Interviewer: The target is a death domain-containing protein from Patellogastropoda.

Target sequence: MADQEDAPPPQKPKEVEVLSESSMTLLARFLGQENDIDIIMFAMLLNIPTAAIIRNIFDVNPNGFGQSSPSEKVSVSEKCVLMWKELTKEGKTRERIRELERALREMDKGDVADTVIERHQNKMELTPDVFAQ

Starting nanobody, numbered sequentially along the chain: QVQLQESGGGLVQPGGSLTLSCAASGYTSGSGIMGWFRQAPGKENEGVAAIDIQLGDTTYADSVKGRFTISRDNAKDTVYLRMNSLKPEDTAIYYCASLQSVRGTRSLEYYWGQGTQVTVSS

Predicted complex (target, then binder):
């Protein structure tokens, strides 16, 4: 019987709080529900390859680019934001946060960007209450 | 504004080939996405293929991968869909679509052509 005691345990880096899956899912759902946000534009500002953005759209709603139902828009937002999280996972935290902040501000969501920065500085996750207004 | 004109549709036998063209006029930016959607009789519209105008990255629906190729000629503001190994289930109206930056805004504008009929039958 093989002895497993000598293998080093796998170590997973601690997630940056505002970039955790739960935080990013909440942000993505909020952005997908906003009537004044074009999710495709946001995903492009996050430097997600355009082919991957369109693949996410085709997988969720084969009927069109921007004519998706509200629930389909939220689904595309989730796929894109979580994809960005994965694509940038090996990057420096400061650069990841700066990229997210820039994209949010360019979409005229400076208030959301400010919230992300504040939560990051306080080492807190995003929670549902930050999007309640 | 942006106007899209499809051409190249027609009647073809199974296994045949067609190339669709979508000429765009009135562009206000050099970035965006152009693509093809299709609607078969009695079915919902579905995405076929798309290309990033600036970067050239492409995406295909699973049902057409390996048979269809999307390409662009930016000098002519034209996108092509080369369709090989056509099947009866490819019969549909094919629509060109474009997503362009809206001048002075942080959003994309969505444009559709009038469509071109492709019929695959023996």
């Amino acid at each position: 019987m093989a002895d497993q005691e000598d293998a080093p345990p796998p170590q997973k880096p601690k997630e940056v709080e505002v970039l955790s899956e739960s935080s990013m899912t909440l942000l993505a759902r909020f952005l997908g529900q906003e009537n004044d946000i074009d999710i495709i534009m946001f995903a492009m500002l996050l430097n997600i390859p355009t082919a991957a953005i369109i693949r996410n759209i085709f997988d969720v709603n084969p009927n069109g680019f921007g004519q998706s139902s509200p629930s389909e828009k939220v689904s595309v937002s989730e796929k894109c934001v979580l994809m960005w999280k994965e694509l940038t996972k090996e990057g420096k935290t400061r650069e990841r946060i700066r990229e997210l902040e820039r994209a949010l501000r360019e979409m005229d969501k400076g208030d959301v960007a400010d919230t992300v920065i504040e939560r990051h500085q306080n080492k807190m996750e995003l929670t549902p209450d930050v999007f309640a207004q | 504004q942006v106007q899209l004109q499809e051409s190249g549709g027609g009647l073809v036998q199974p296994g045949g080939s067609l190339t669709l063209s979508c000429a765009a006029s009135g562009y206000t930016s050099g970035s965006g996405i152009m693509g093809w959607f299709r609607q078969a009789p009695g079915k919902e519209n579905e995405g076929v293929a798309a290309i990033d105008i600036q970067l050239g990255d492409t995406t295909y629906a699973d049902s057409v991968k390996g048979r269809f190729t999307i390409s662009r000629d930016n000098a002519k503001d034209t996108v092509y869909l080369r369709m090989n190994s056509l099947k009866p289930e490819d019969t549909a109206i094919y629509y060109c679509a474009s997503l362009q930056s809206v001048r002075g805004t942080r959003s994309l504008e969505y444009y559709w052509g009038q469509g071109t009929q492709v019929t695959v039958s023996s």

Designer: Every structure and outcome here is a computed prediction, with no experiment to confirm it.

Interviewer: Would you expect L99M, in CDR3, to help this binder engage the target?

Designer: Yes, it is predicted to help greatly. Leucine rests against the target's I40 and F65, and methionine keeps both while also reaching M44. Its longer, flexible side chain probably fills this hydrophobic patch more completely. This design becomes the parent sequence.

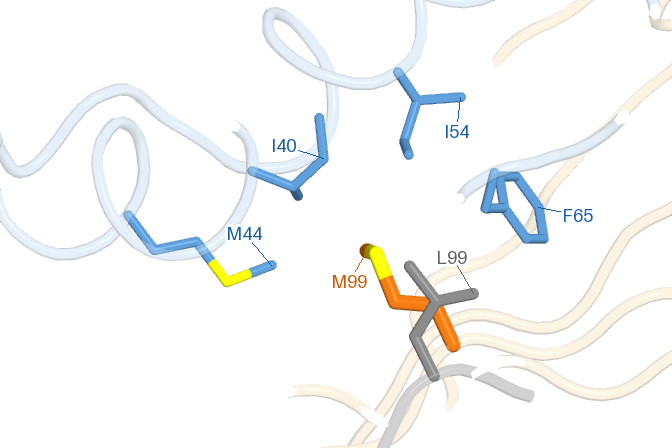
L99M beside I40, M44, I54 and F65, with the old side chain gray, the new one orange and target residues blue. Here and below, any dashes link polar atoms that lie close in one sampled model; the text counts only contacts that most of the models share.

Interviewer: Is Y110T, also in CDR3, harmful or helpful?

Designer: Harmful, by prediction. Tyrosine hydrogen-bonds to the target's D38 and lies against F65 and G66. Threonine touches only F65, bonding to its backbone, and seems too short to span the site. The parent sequence stays.

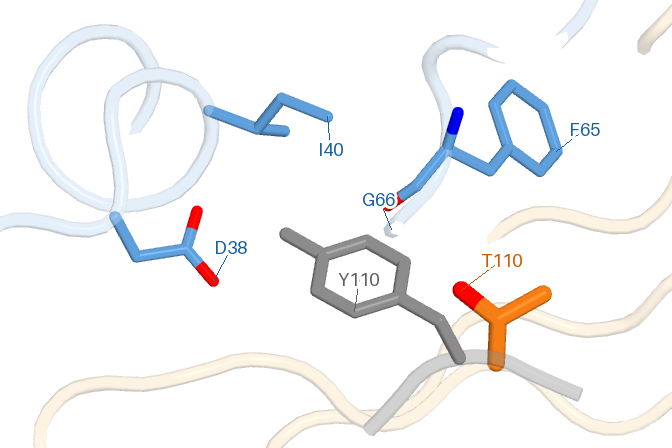
Y110T with target residues D38, I40, F65 and G66.

Interviewer: For the design with S98G and L108I in CDR3, which way does binding move?

Designer: Sharply downward in the prediction, with no reliable placement of the binder. In the parent sequence, S98 only grazes the target's F65, while L108 nestles against D38, I40, M41 and M44. Glycine could loosen the loop, or isoleucine's branching could spoil the fit, but I can't separate them.

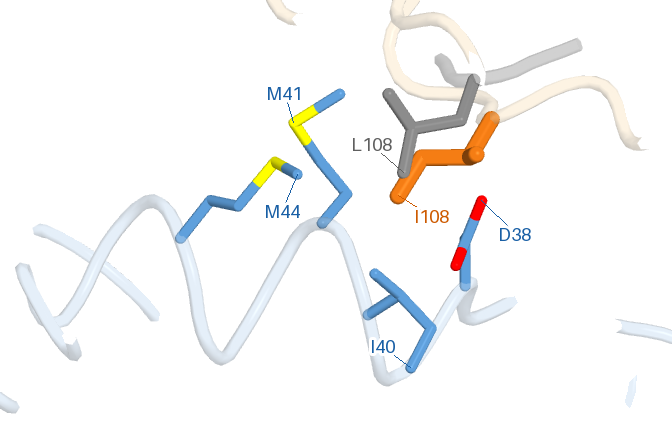
L108I with target residues D38, I40, M41 and M44.

Interviewer: I'd welcome your opinion on whether I33L, in CDR1, pushes affinity up or down.

Designer: Predicted affinity goes far down. Isoleucine contacts the target's T50, I54 and F65, whereas leucine leaves the complex without a dependable arrangement. Both are hydrophobic and equal in size, so shape probably matters here.

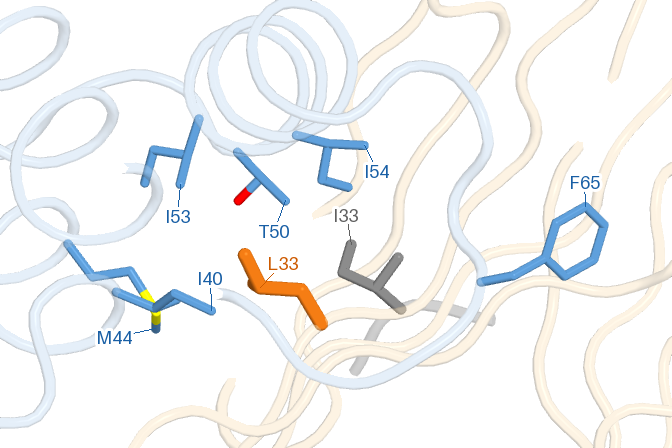
I33L among target residues including T50, I54 and F65.

Interviewer: Does L108R undermine what the parent sequence already does well?

Designer: Yes, it severely undermines predicted binding, and no convincing complex emerges. The target's acidic D38 might look like a partner for arginine, but leucine also covers I40, M41 and M44. Burying a charge among those nonpolar side chains is likely costly.

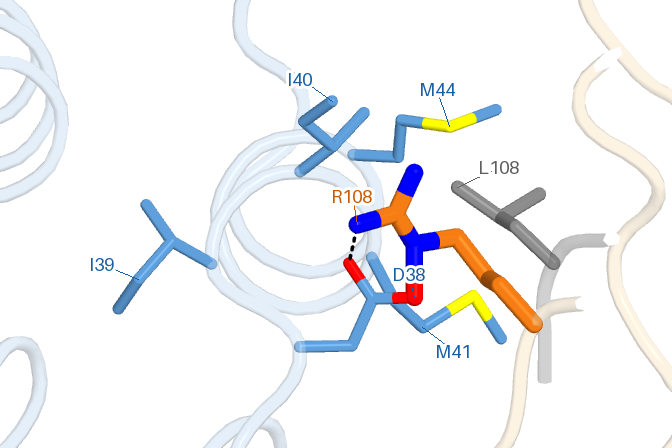
L108R with target residues D38, I39, I40, M41 and M44.

Interviewer: Should G35N in CDR1, together with Y110W, help engagement?

Designer: No, the pair is expected to hinder it badly, leaving the binder's position uncertain. G35 sits at the edge of the target's F65, and Y110 bonds to D38. Asparagine adds polar bulk near an aromatic ring, and tryptophan is larger than tyrosine and lacks its hydroxyl. Either could be responsible.

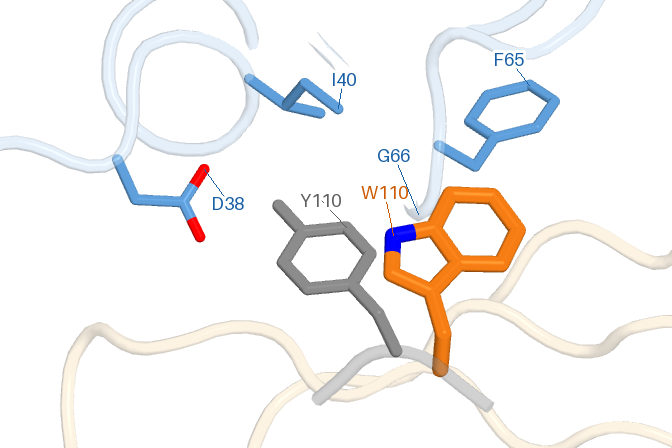
Y110W with target residues D38, I40, F65 and G66.

Interviewer: Does G35V do harm or good?

Designer: Harm, the prediction suggests. Valine reaches the target's F58 and F65, where glycine hardly makes contact. However, the binder's I33 loses F65 and its F37 loses F58. The added side chain seems to displace its neighbours' packing.

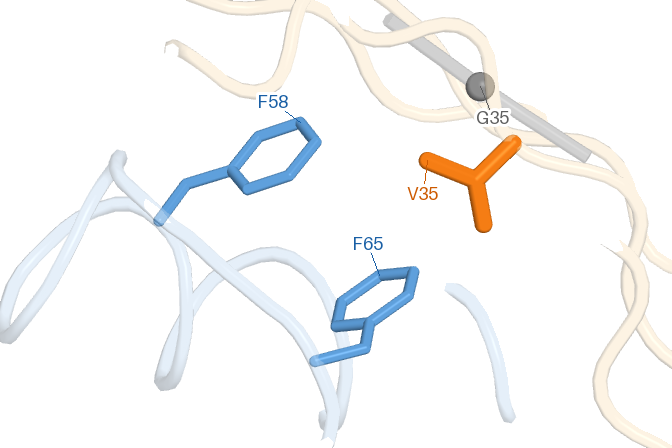
G35V with target residues F58 and F65.

Interviewer: In which direction does Y110H take binding?

Designer: Steeply downward, as modelled. Histidine touches the target's F65 and bonds to its backbone, but gives up D38 and G66. The binder's R106 gains contacts with the target's E106, M107 and D108, evidently without compensating. A smaller ring appears unable to do tyrosine's job.

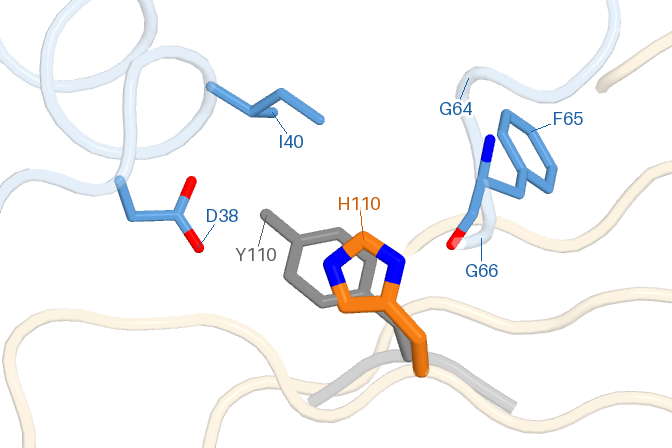
Y110H with target residues D38, I40, G64, F65 and G66.

Interviewer: Do G35S and the CDR2 replacement D57K push affinity up or down?

Designer: Far down, by computation, with no trustworthy binding position. In the parent sequence, G35 just brushes the target's F65 and D57 just brushes A51, so these contacts explain little. Crowding by serine or the charge reversal might contribute.

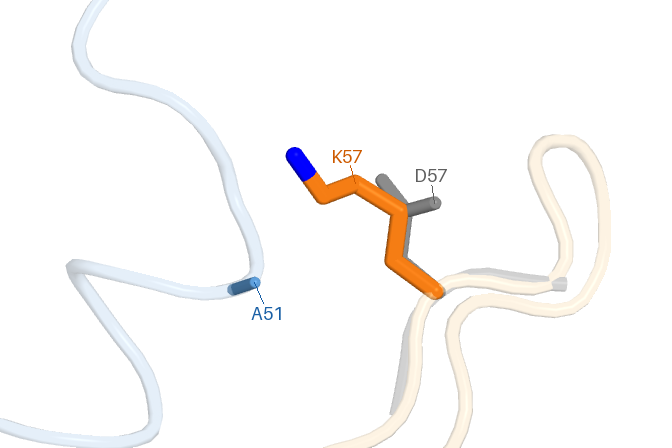
D57K near the target's A51, with the variant laid onto the parent sequence's pose.

Interviewer: Do D52T and T59Y, both in CDR2, undercut the parent sequence?

Designer: Yes, predicted binding suffers heavily. T52 meets the target's M44 and T50, where aspartate only skims T50. Y59 keeps the target's I54 and F58 but loses R55 and threonine's hydrogen bond to the A51 backbone. The binder shifts, taking its I33 and A50 off the target's F65, which may outweigh the gains.

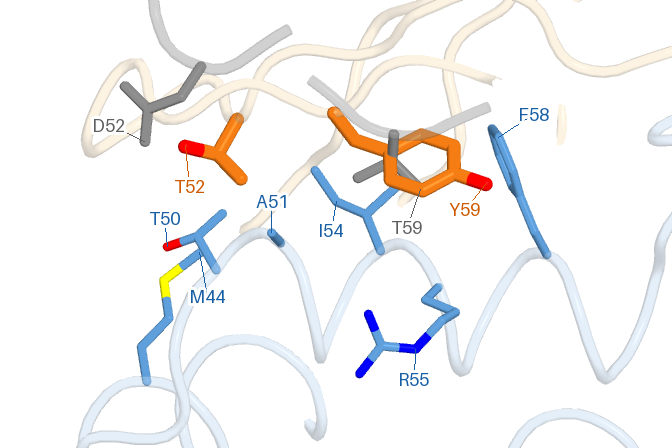
T59Y and D52T with target residues M44, T50, A51, I54, R55 and F58.

Interviewer: Would you expect T59M with L108Y to help?

Designer: No, I expect much poorer engagement, and the binder finds no credible placement. Methionine cannot supply threonine's hydroxyl for bonding to the target's A51, while tyrosine brings a large ring with a polar tip to the I40, M41 and M44 patch. Neither can be singled out.

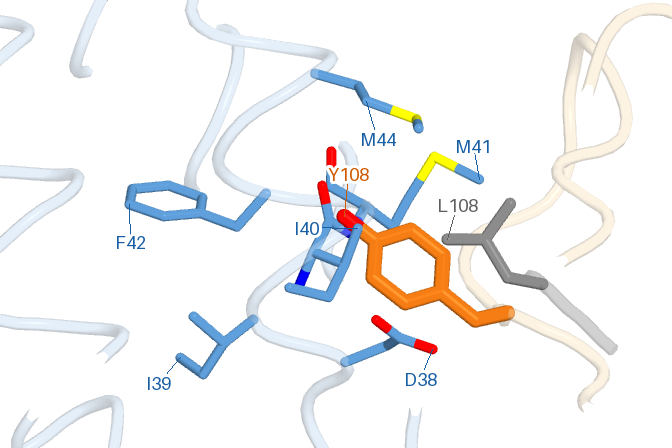
L108Y near target residues D38, I40, M41 and M44, with the variant laid onto the parent sequence's pose.

Interviewer: Is S107E, in CDR3, helpful or harmful?

Designer: Very harmful in the prediction. Serine lightly touches the target's M41, glutamate makes no lasting contact, and the binder's A50 loses the target's F65. Repulsion from the target's nearby D36 and D38 is plausible, but the contacts alone don't account for so large a drop.

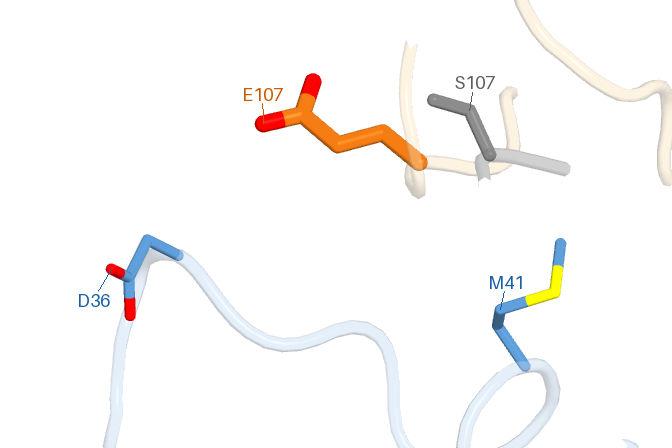
S107E with target residues D36 and M41.

Interviewer: What direction do you give for L108K with Y110I?

Designer: Strongly downward for predicted binding, with the arrangement unresolved. Lysine puts a charge by the target's I40, M41 and M44, as arginine does, and isoleucine cannot make tyrosine's hydrogen bond to D38. Both could contribute.

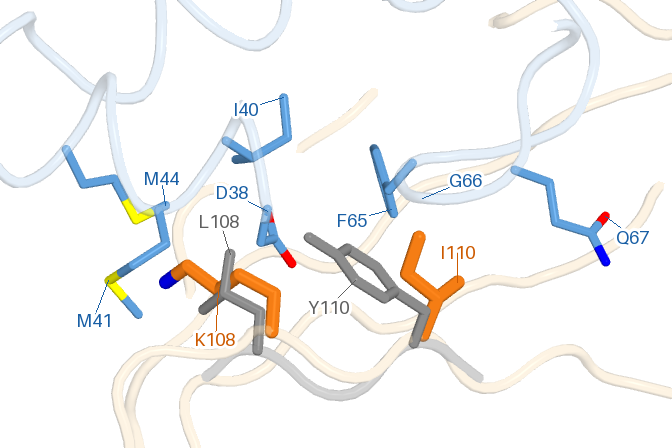
L108K and Y110I near target residues D38, I40, M41, M44 and F65, with the variant laid onto the parent sequence's pose.

Interviewer: What is your opinion of G35L: affinity up or down?

Designer: Down, as computed. Leucine contacts the target's I54 and F65, but the binder's I33 loses those same residues, and its F37 loses F58. As with valine, filling glycine's space seems to come at the neighbours' expense.

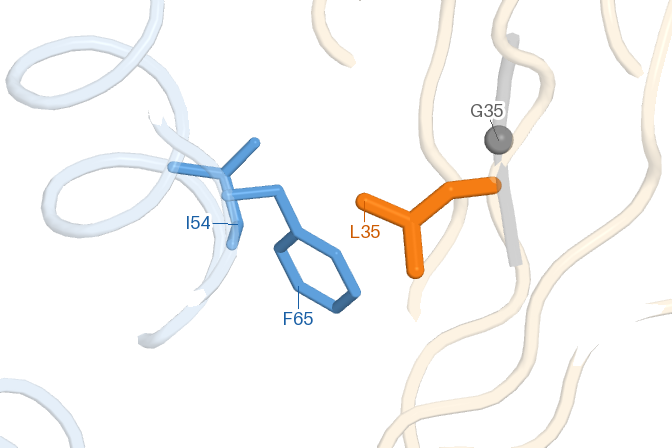
G35L with target residues I54 and F65.

Interviewer: Does T59Y with Y110V undermine the parent sequence?

Designer: Yes, it weakens predicted binding. Y59 lies against the target's A51, I54, R55 and F58, but the hydrogen bond to A51 goes, as does the one from the binder's Y60 backbone to R55. V110 retains only the target's F65. Lost polar anchors may explain the result, though I can't apportion it.

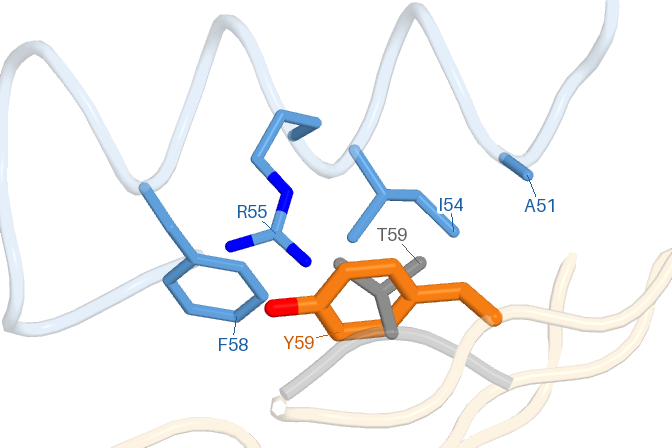
T59Y with target residues A51, I54, R55 and F58.

Interviewer: Would S98V and R106H, both in CDR3, help the binder engage?

Designer: No, they should hinder it greatly, and the modelled placement becomes unreliable. In the parent sequence, R106 touches the target's L45 and forms a salt bridge with E106. Histidine, shorter and mostly neutral, would struggle to match that. Valine might also distort the loop near the target's F65.

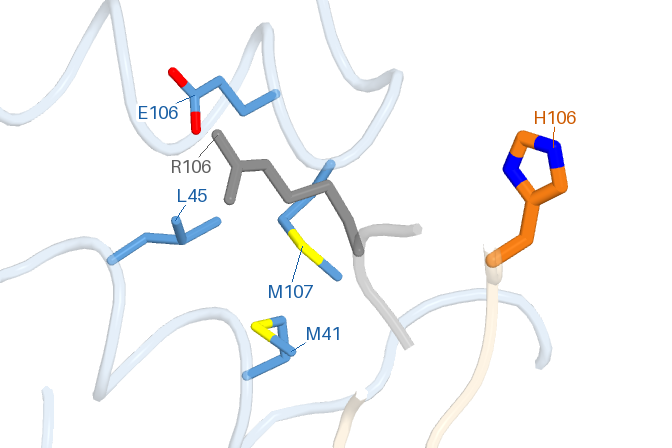
R106H near target residues M41, L45, E106 and M107, with the variant laid onto the parent sequence's pose.

Interviewer: Is D52T with Y110F harmful or helpful?

Designer: Harmful, according to the prediction. T52 again meets the target's M44 and T50, and again the binder shifts. F110, lacking the hydroxyl, leaves the target's D38, F65 and G66 for I57 and N61. D52T appears in both shifted designs but never alone, so its role is uncertain.

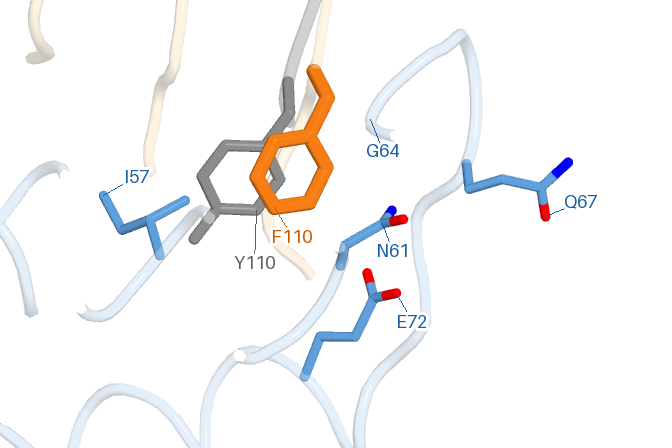
Y110F with target residues I57, N61, G64, Q67 and E72, with the old binder laid onto the new pose.

Interviewer: For Q54F in CDR2 with L108F, which way does binding go?

Designer: Upward: predicted binding improves. Neither glutamine nor phenylalanine at binder position 54 holds a steady contact. F108 keeps the target's I40, M41 and M44 and adds a backbone hydrogen bond to D38. The binder's S107 now meets D38 and its R106 bonds to the target's E106 backbone, although T59 loses its bond to A51. A nonpolar ring plausibly suits the patch and settles the loop, but neither replacement is isolated. Both carry forward into the parent sequence.

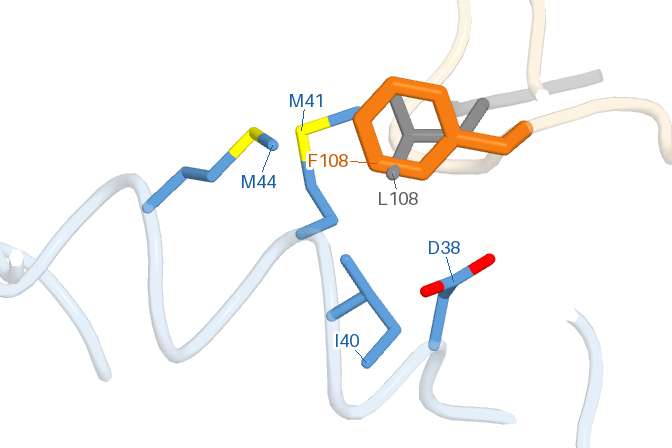
L108F with target residues D38, I40, M41 and M44.

Interviewer: Which design is best overall?

Designer: The one carrying Q54F, L99M and L108F. It is predicted to bind far better than the start, with moderate confidence in its interface.

Final sequence: QVQLQESGGGLVQPGGSLTLSCAASGYTSGSGIMGWFRQAPGKENEGVAAIDIFLGDTTYADSVKGRFTISRDNAKDTVYLRMNSLKPEDTAIYYCASMQSVRGTRSFEYYWGQGTQVTVSS

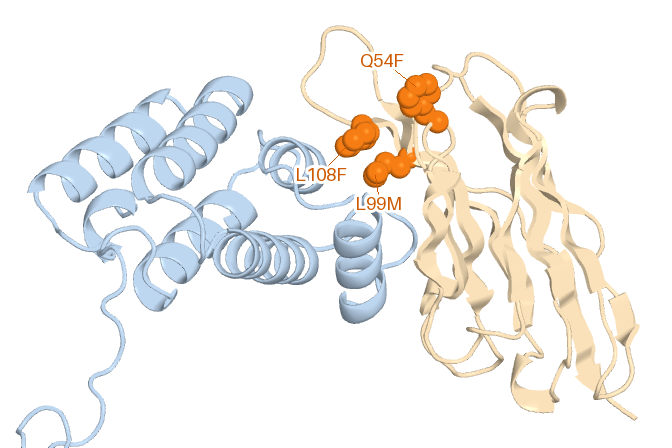
The final complex, with the target pale blue, the binder pale orange and side chains that differ from the start as orange spheres.

Interviewer: What does this target want from a binder?

Designer: The predictions favor nonpolar cover for the target's I40, M41, M44 and F65. That means flexible methionine at binder position 99, leucine or phenylalanine at 108, and isoleucine at 33. The binder's F37, A50 and A97 also surround the target's F65, and glycine at 35 seems to leave them and I33 room to fit.

Around that core, they favor tyrosine at binder position 110, linking the target's D38 to F65 and G66, and small serine at 107. The best design also keeps the binder's R106 beside the target's E106 and T59 against I54 and R55. Its framework contributes too, with E44 and N45 bonding to the target's N61 and N63 loop, and D62 pairing with R55.

The predictions argue against positive charge at binder position 108, glutamate at 107, added bulk at 35 and replacing Y110. Even leucine for isoleucine at 33 is disfavored, so side-chain shape appears to matter as well as chemistry.